# Shaping a nanobody interface with GrlR

The target was GrlR, a negative regulator of type III secretion, from Maricaulaceae.

Target sequence: MNNGLYIASFRTPLDDAKGVIMIQDQKVMGGDSGMYYVGSVSGPDNDLQVKMVVTNHDPSRLSVFGEFDKFALTLTGKREGDSYVFQGRADAAPSMRFEAVLEKAAD

Starting nanobody (VHH): QVQLVESGGGLVQPGGSLRLSCVASGFTFGSSFFDYMGWFRQAPGKEREGLSRIQLYGGGGTSYSDSVKGRFTISRDNAKNTVYLQMNSLKPEDTAVYYCARAQTVDDGIEAYNYWGQGTQVTVSS

The predicted pose of the binder on its target:
Amino acid sequence: MNNGLYIASFRTPLDDAKGVIMIQDQKVMGGDSGMYYVGSVSGPDNDLQVKMVVTNHDPSRLSVFGEFDKFALTLTGKREGDSYVFQGRADAAPSMRFEAVLEKAAD
Amino acid sequence: QVQLVESGGGLVQPGGSLRLSCVASGFTFGSSFFDYMGWFRQAPGKEREGLSRIQLYGGGGTSYSDSVKGRFTISRDNAKNTVYLQMNSLKPEDTAVYYCARAQTVDDGIEAYNYWGQGTQVTVSS
Repeated sequence: MNNGLYIASFRTPLDDAKGVIMIQDQKVMGGDSGMYYVGSVSGPDNDLQVKMVVTNHDPSRLSVFGEFDKFALTLTGKREGDSYVFQGRADAAPSMRFEAVLEKAAD
Repeated sequence: QVQLVESGGGLVQPGGSLRLSCVASGFTFGSSFFDYMGWFRQAPGKEREGLSRIQLYGGGGTSYSDSVKGRFTISRDNAKNTVYLQMNSLKPEDTAVYYCARAQTVDDGIEAYNYWGQGTQVTVSS
């Protein structure tokens, strides 16, 4: 997965949102107005694996998964042209499917 | 109501080219983050096969099956609510009914596509 700054558009059945994500040497760091995320990405562009922890930084806001303050998110993904797509699940809400599209904003 | 209408099919000789169009109505291209158009085909006696798809939002990320990569190009014109399939270097095995379809998810399985066009016949024969 190419290093850089990405805009992430993501959703579950409960909600959708956008966040900003930096990819640097397989590290994933980012956030939005309610949550921040730290993790890693591995694998080739046709079989990406992401593991990250999502943590609430604003008690007045919810994640797209609802009222969880901290949870692990496990994703699989791939490159689609100049973007990346992901899907997976959170450990705190395993019945809810998560999906995301990442588009590069800067190098 | 969502409607998809394919056009541009026909008879072409091997090595020839065709350009398919799919005009959509009942929704607007690029108004949702999770909106895709894809091209599929079905030859007689075979299962429907995914060929290509394009994101309707943002920069328009694309993907292709190995069977058409390098020969077929998907594109879109969001102002016309239209997706295209440029088919080059056509072979007899490309003979099929070609369908456009819409999905509202990053999942690329055929079951993720909820809306289908009627199809347009492409025949590659000498």

The site lay mostly on GrlR's strands. Target residues S9 to R11 and E99 to V101 formed a patch beneath the binder's CDR1 loop. CDR2 faced the target's acidic E80 and E103, while CDR3 reached target K78, V85, R97 and E99. Numbering is sequential along each chain, without an antibody scheme.

Each trial made one mutation in the best design so far. All structures and shifts in binding were computed, with none measured in the lab.

## The strands around target E99 and S9

The first trial, T105R, replaced a CDR3 threonine that hydrogen-bonded to target R97 and E99. It brought a predicted loss. The variant could not be placed reliably, but a long, positive side chain plausibly sat poorly beside target R97.

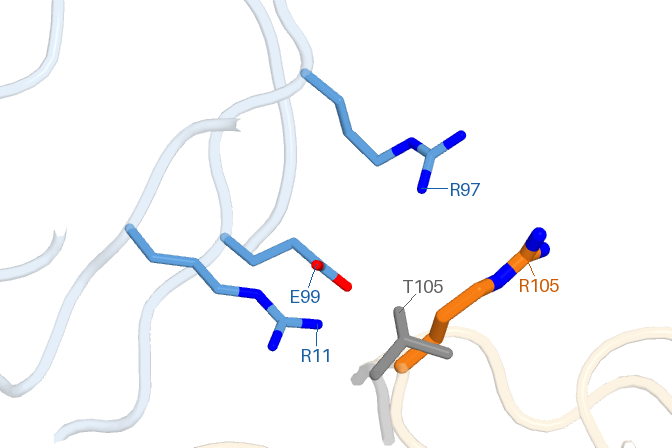
T105R near target R11, R97 and E99, with the old side chain gray, the new one orange and target residues blue. Each close-up shows one of several predicted models, with close polar atoms joined by dashes; only those that persist from model to model count as bonds in the text.

In CDR1, F33P removed a ring that rested against target S9 and K18. This was a predicted gain and was carried forward. Proline lay against target S9 and V101, and other contacts rearranged: binder Y36 took over from Q55 in hydrogen-bonding to target E80. Proline's rigidity may have favored a better-fitting loop shape.

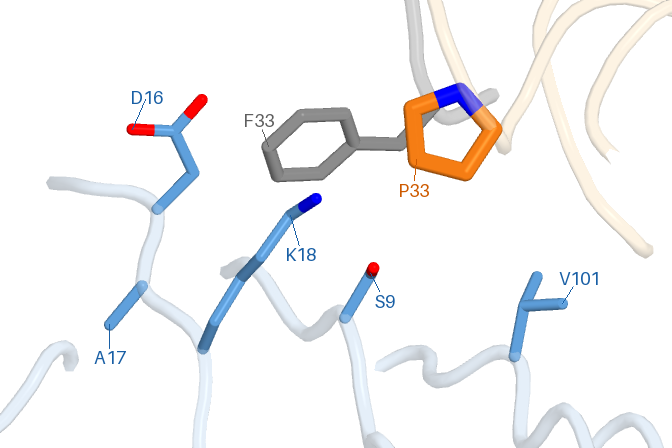
F33P beside target S9, K18 and V101.

Next door, F34L changed the phenylalanine spanning target F10, R11, E99, A100 and V101. The predicted loss was large, with no dependable pose. Leucine is also hydrophobic, so the patch probably needed the ring's broad, flat shape.

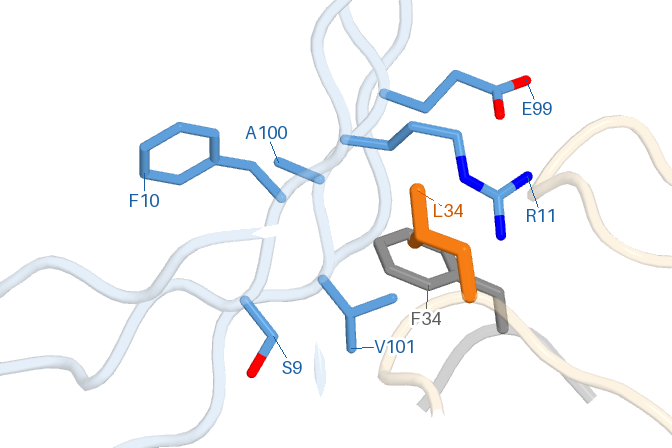
F34L among target F10, R11, E99 and V101.

## Target E80 and the neighboring strand face

R53L took away a CDR2 arginine's salt bridge to target E80. A predicted loss followed. Leucine made no lasting contact, and binder Y57 lost its hydrogen bond to target K18, suggesting that the charge pair helped seat the loop.

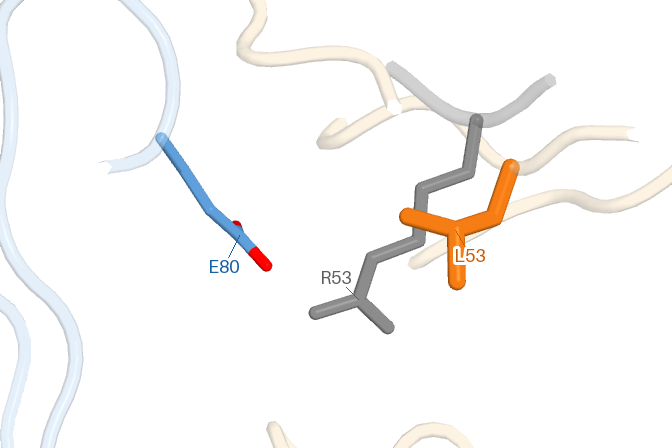
R53L next to target E80.

F34E put an acid in place of the ring covering the patch around target R11 and V101. The result was a large predicted loss. No pose was trustworthy, though burying a charge near target E99 would likely be costly.

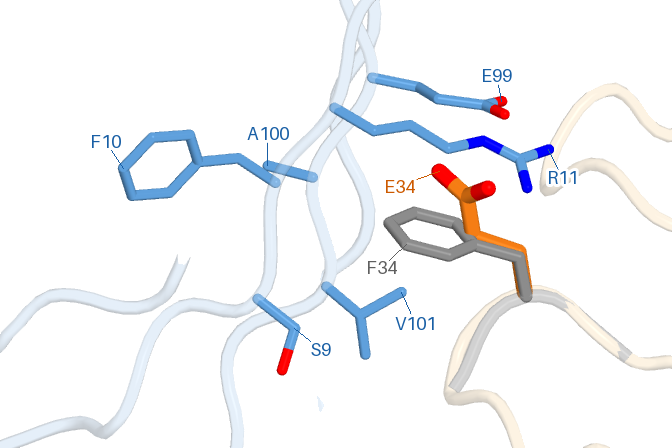
F34E, overlaid on the earlier design's pose, with target R11, E99 and V101.

T62L altered a CDR2 threonine that only grazed target E80 and G81. Predicted binding was essentially unchanged, so threonine stayed. Leucine found no steady partner, apparently leaving its hydrophobic surface unused.

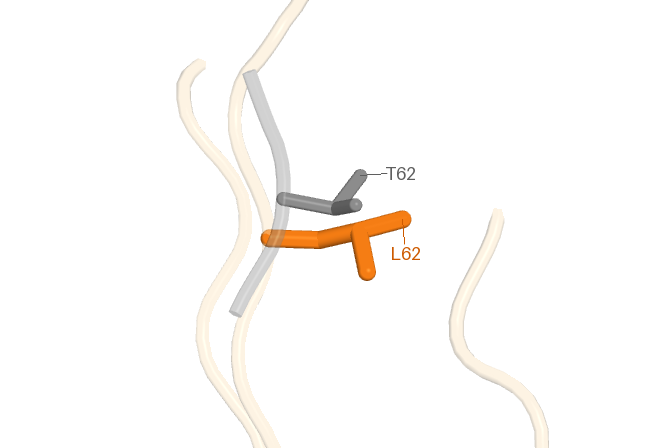
T62L, with no target residue close enough to draw.

## Along target R11, R97 and E99

In CDR3, Q104E changed a residue with a backbone hydrogen bond to target R11. The prediction hardly moved, and glutamine was retained. Glutamate kept the same bond, which presumably depended little on the side chain.

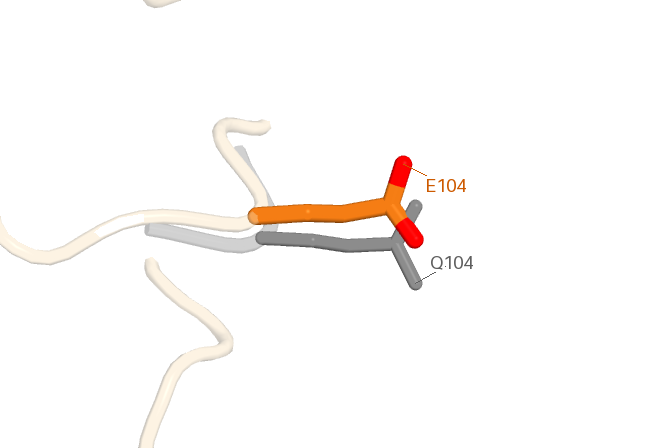
Q104E, shown without target residues.

F34D swapped the ring lying across target R11, E99 and their neighbors for a short acid. It caused a large predicted loss. The placement was uncertain, but aspartate probably combined poor coverage with an unfavorable charge.

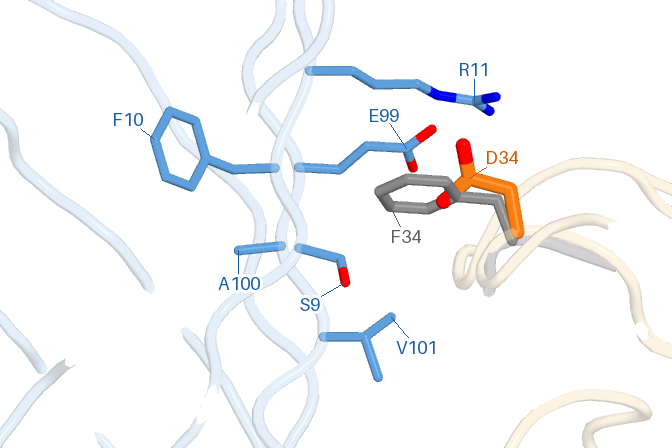
F34D, superimposed on the earlier design's pose, near target R11, E99 and V101.

T105S trimmed a methyl group from the threonine hydrogen-bonded to target E99. Predicted binding held level, and the mutation was not kept. Serine preserved that bond, although binder Y57 lost its bond to target K18. Alongside T105R, this suggested that a small hydroxyl-bearing residue suited the position.

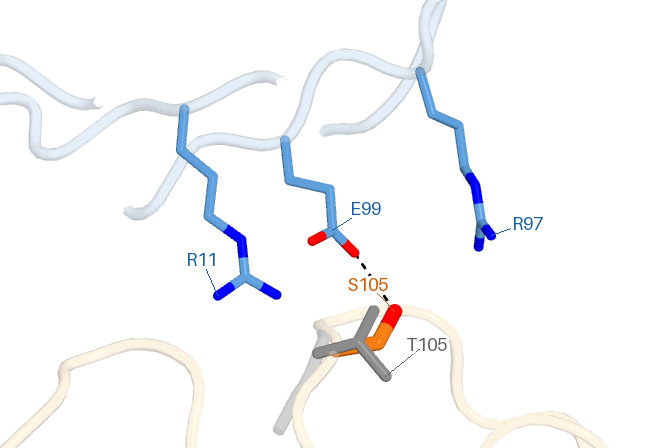
T105S beside target R11, R97 and E99.

D107F replaced a CDR3 aspartate that by then only brushed target Q87 and E99. The prediction was a draw, leaving aspartate in place. The ring packed against target Q87, R97 and E99, but among other shifts, binder D108 lost its salt bridge to target K78. The changes may have canceled out.

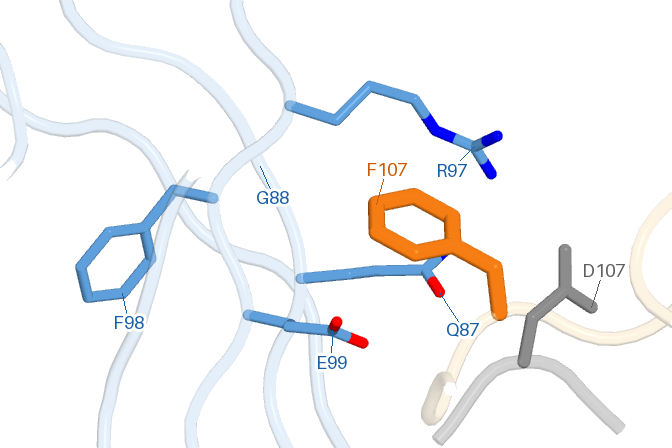
D107F with target Q87, R97 and E99.

## From the target's G81 loop to V101

In CDR2, Q55R replaced a glutamine hydrogen-bonded to target S83. It produced a predicted gain and became the best design so far. Arginine kept that bond, formed a salt bridge with target E80 and leaned on target V101, while binder G59 regained a backbone hydrogen bond to target E103. Its reach and positive charge likely suited this acidic area.

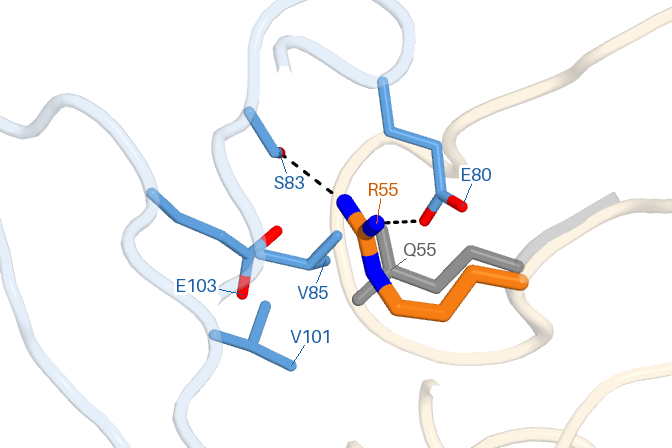
Q55R among target E80, S83, V101 and E103.

G61S added a side chain to a CDR2 glycine in faint contact with target E80 and G81. The trial ended in a predicted loss. Serine hydrogen-bonded to target E80, and target E103 traded its bond with binder G59 for a salt bridge with binder R55. These contacts did not explain the loss; perhaps the loop needed glycine's flexibility.

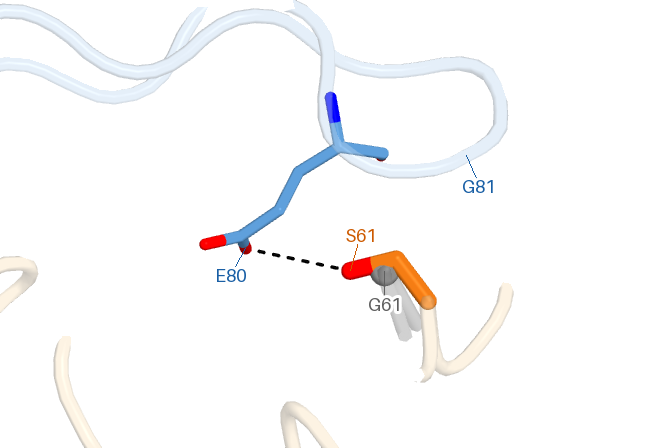
G61S near target E80 and G81.

F34Q substituted a neutral, polar side chain for the ring on the patch around target F10 and V101. Predicted binding fell sharply, and no convincing pose emerged. With hydrophobic, acidic and neutral polar replacements all faring badly, the missing ring was the likeliest common cause.

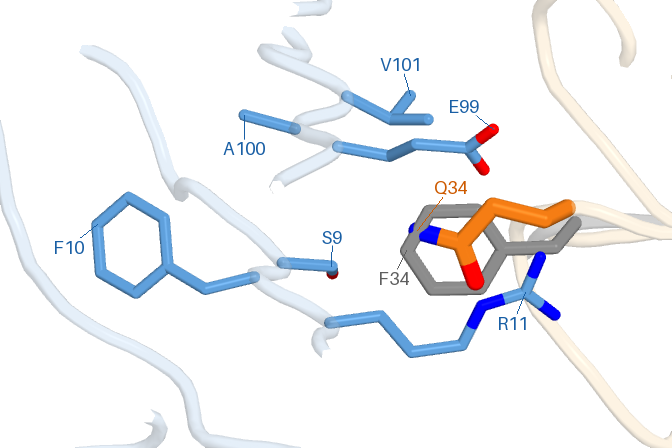
F34Q with target F10, R11, E99 and V101.

T62F placed a ring where threonine skimmed target E80 and G81. A predicted gain made this the best design so far. Phenylalanine nestled against target G81, and their backbones hydrogen-bonded. Glycine leaves its backbone exposed, and a flat ring may have covered it better than branched leucine could.

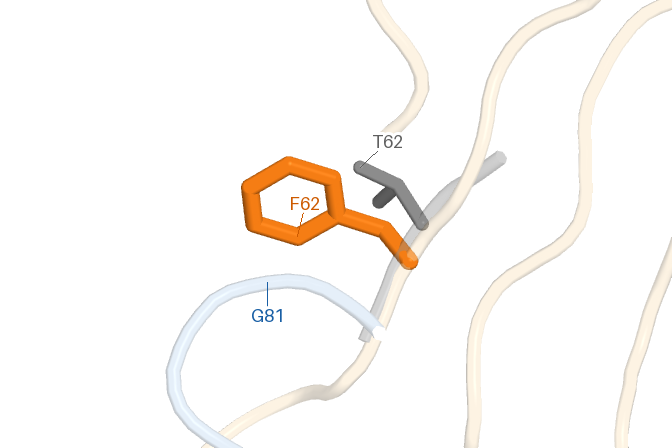
T62F beside target G81.

## The polar network at target E80 and S83

R55Q restored glutamine where arginine engaged target E80, S83 and V101. The reversal gave a predicted loss. Glutamine made only glancing contacts, and binder Y36 stopped packing against target E80, supporting the idea that arginine held this network together.

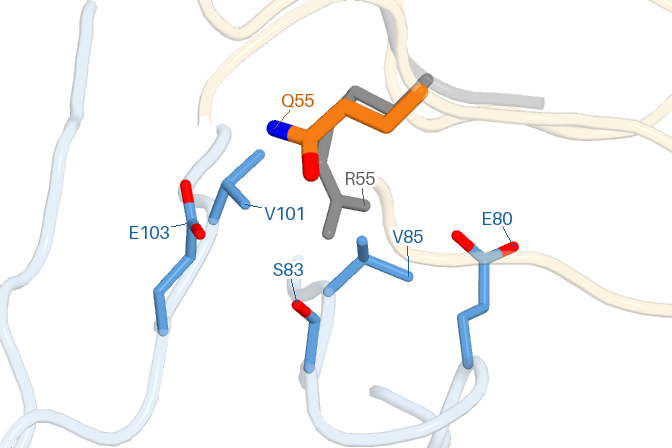
R55Q near target E80, S83, V101 and E103.

In CDR1, Y36F removed the hydroxyl from a tyrosine that hydrogen-bonded to and rested against target E80. There was no appreciable predicted change, so tyrosine stayed. Phenylalanine scarcely reached the target, and binder R55 lost its bonds to target E80 and S83. New packing by binder F34, R55 and S63 may have compensated.

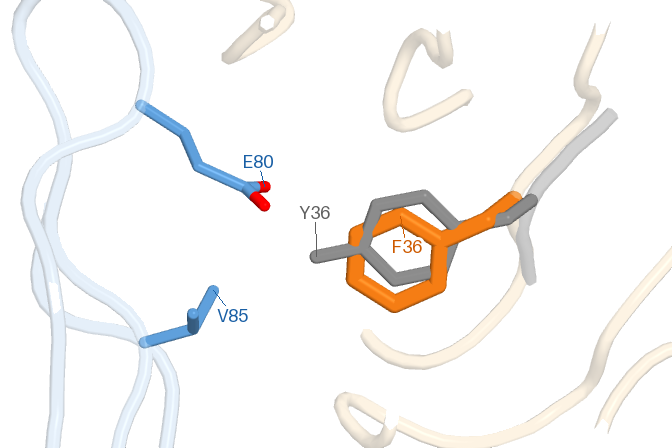
Y36F with target E80 and V85.

R55T put a short, branched residue in place of the arginine reaching target E80, S83 and V101. This time the predicted loss was large. Threonine held no stable contact, the pose shifted, and binder Y36 let go of target E80. The side chain was probably too short to span the gap.

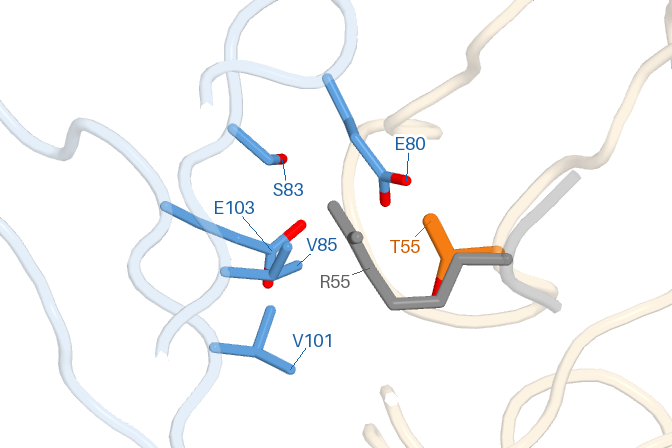
R55T alongside target E80, S83 and V101.

R55K exchanged the same arginine, paired with target E80, for another positive residue. It led to a predicted loss. Lysine kept the salt bridge but missed target S83 and V101, and binder R53 lost its own bridge to target E80. Charge alone apparently could not replace arginine's broad, hydrogen-bonding tip.

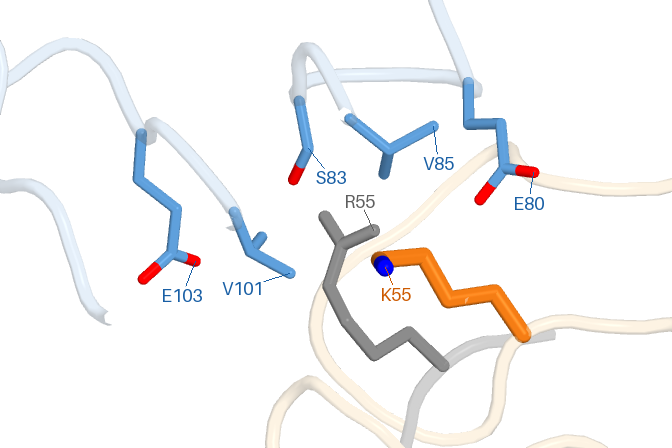
R55K among target E80, S83 and V101.

## The assembled interface

The best design overall carried F33P+Q55R+T62F, a large predicted gain over the start. Its interface was modelled with moderate confidence.

Final sequence: QVQLVESGGGLVQPGGSLRLSCVASGFTFGSSPFDYMGWFRQAPGKEREGLSRIRLYGGGGFSYSDSVKGRFTISRDNAKNTVYLQMNSLKPEDTAVYYCARAQTVDDGIEAYNYWGQGTQVTVSS

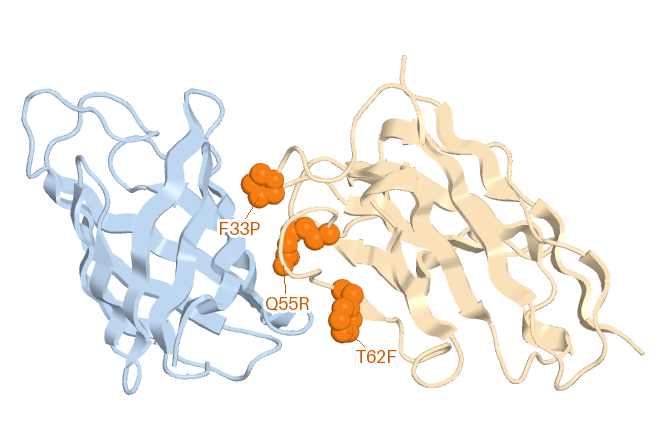
The whole complex, with GrlR pale blue, the nanobody pale orange and the F33P+Q55R+T62F side chains as orange spheres.

## What GrlR wants from a binder

The predictions strongly favored keeping the binder's F34 ring over the patch formed by target F10, R11 and E99 to V101. They also favored arginines at binder positions 53 and 55, facing target E80. Proline was preferred to phenylalanine at binder position 33, and phenylalanine to threonine or leucine at 62, against target G81.

Elsewhere on the binder, they favored glycine at 61 and a small hydroxyl-bearing residue at 105. Positions 36, 104 and 107 each tolerated the one substitution tried. Binder Y57, G59, V106 and D108 also contacted the target but were never varied.

The changes to avoid, by these predictions, were removing the ring at 34, shortening or neutralizing the two arginines, and putting arginine at 105 near target R97. Extra contacts, as at 61 and 107, did not by themselves bring a predicted gain.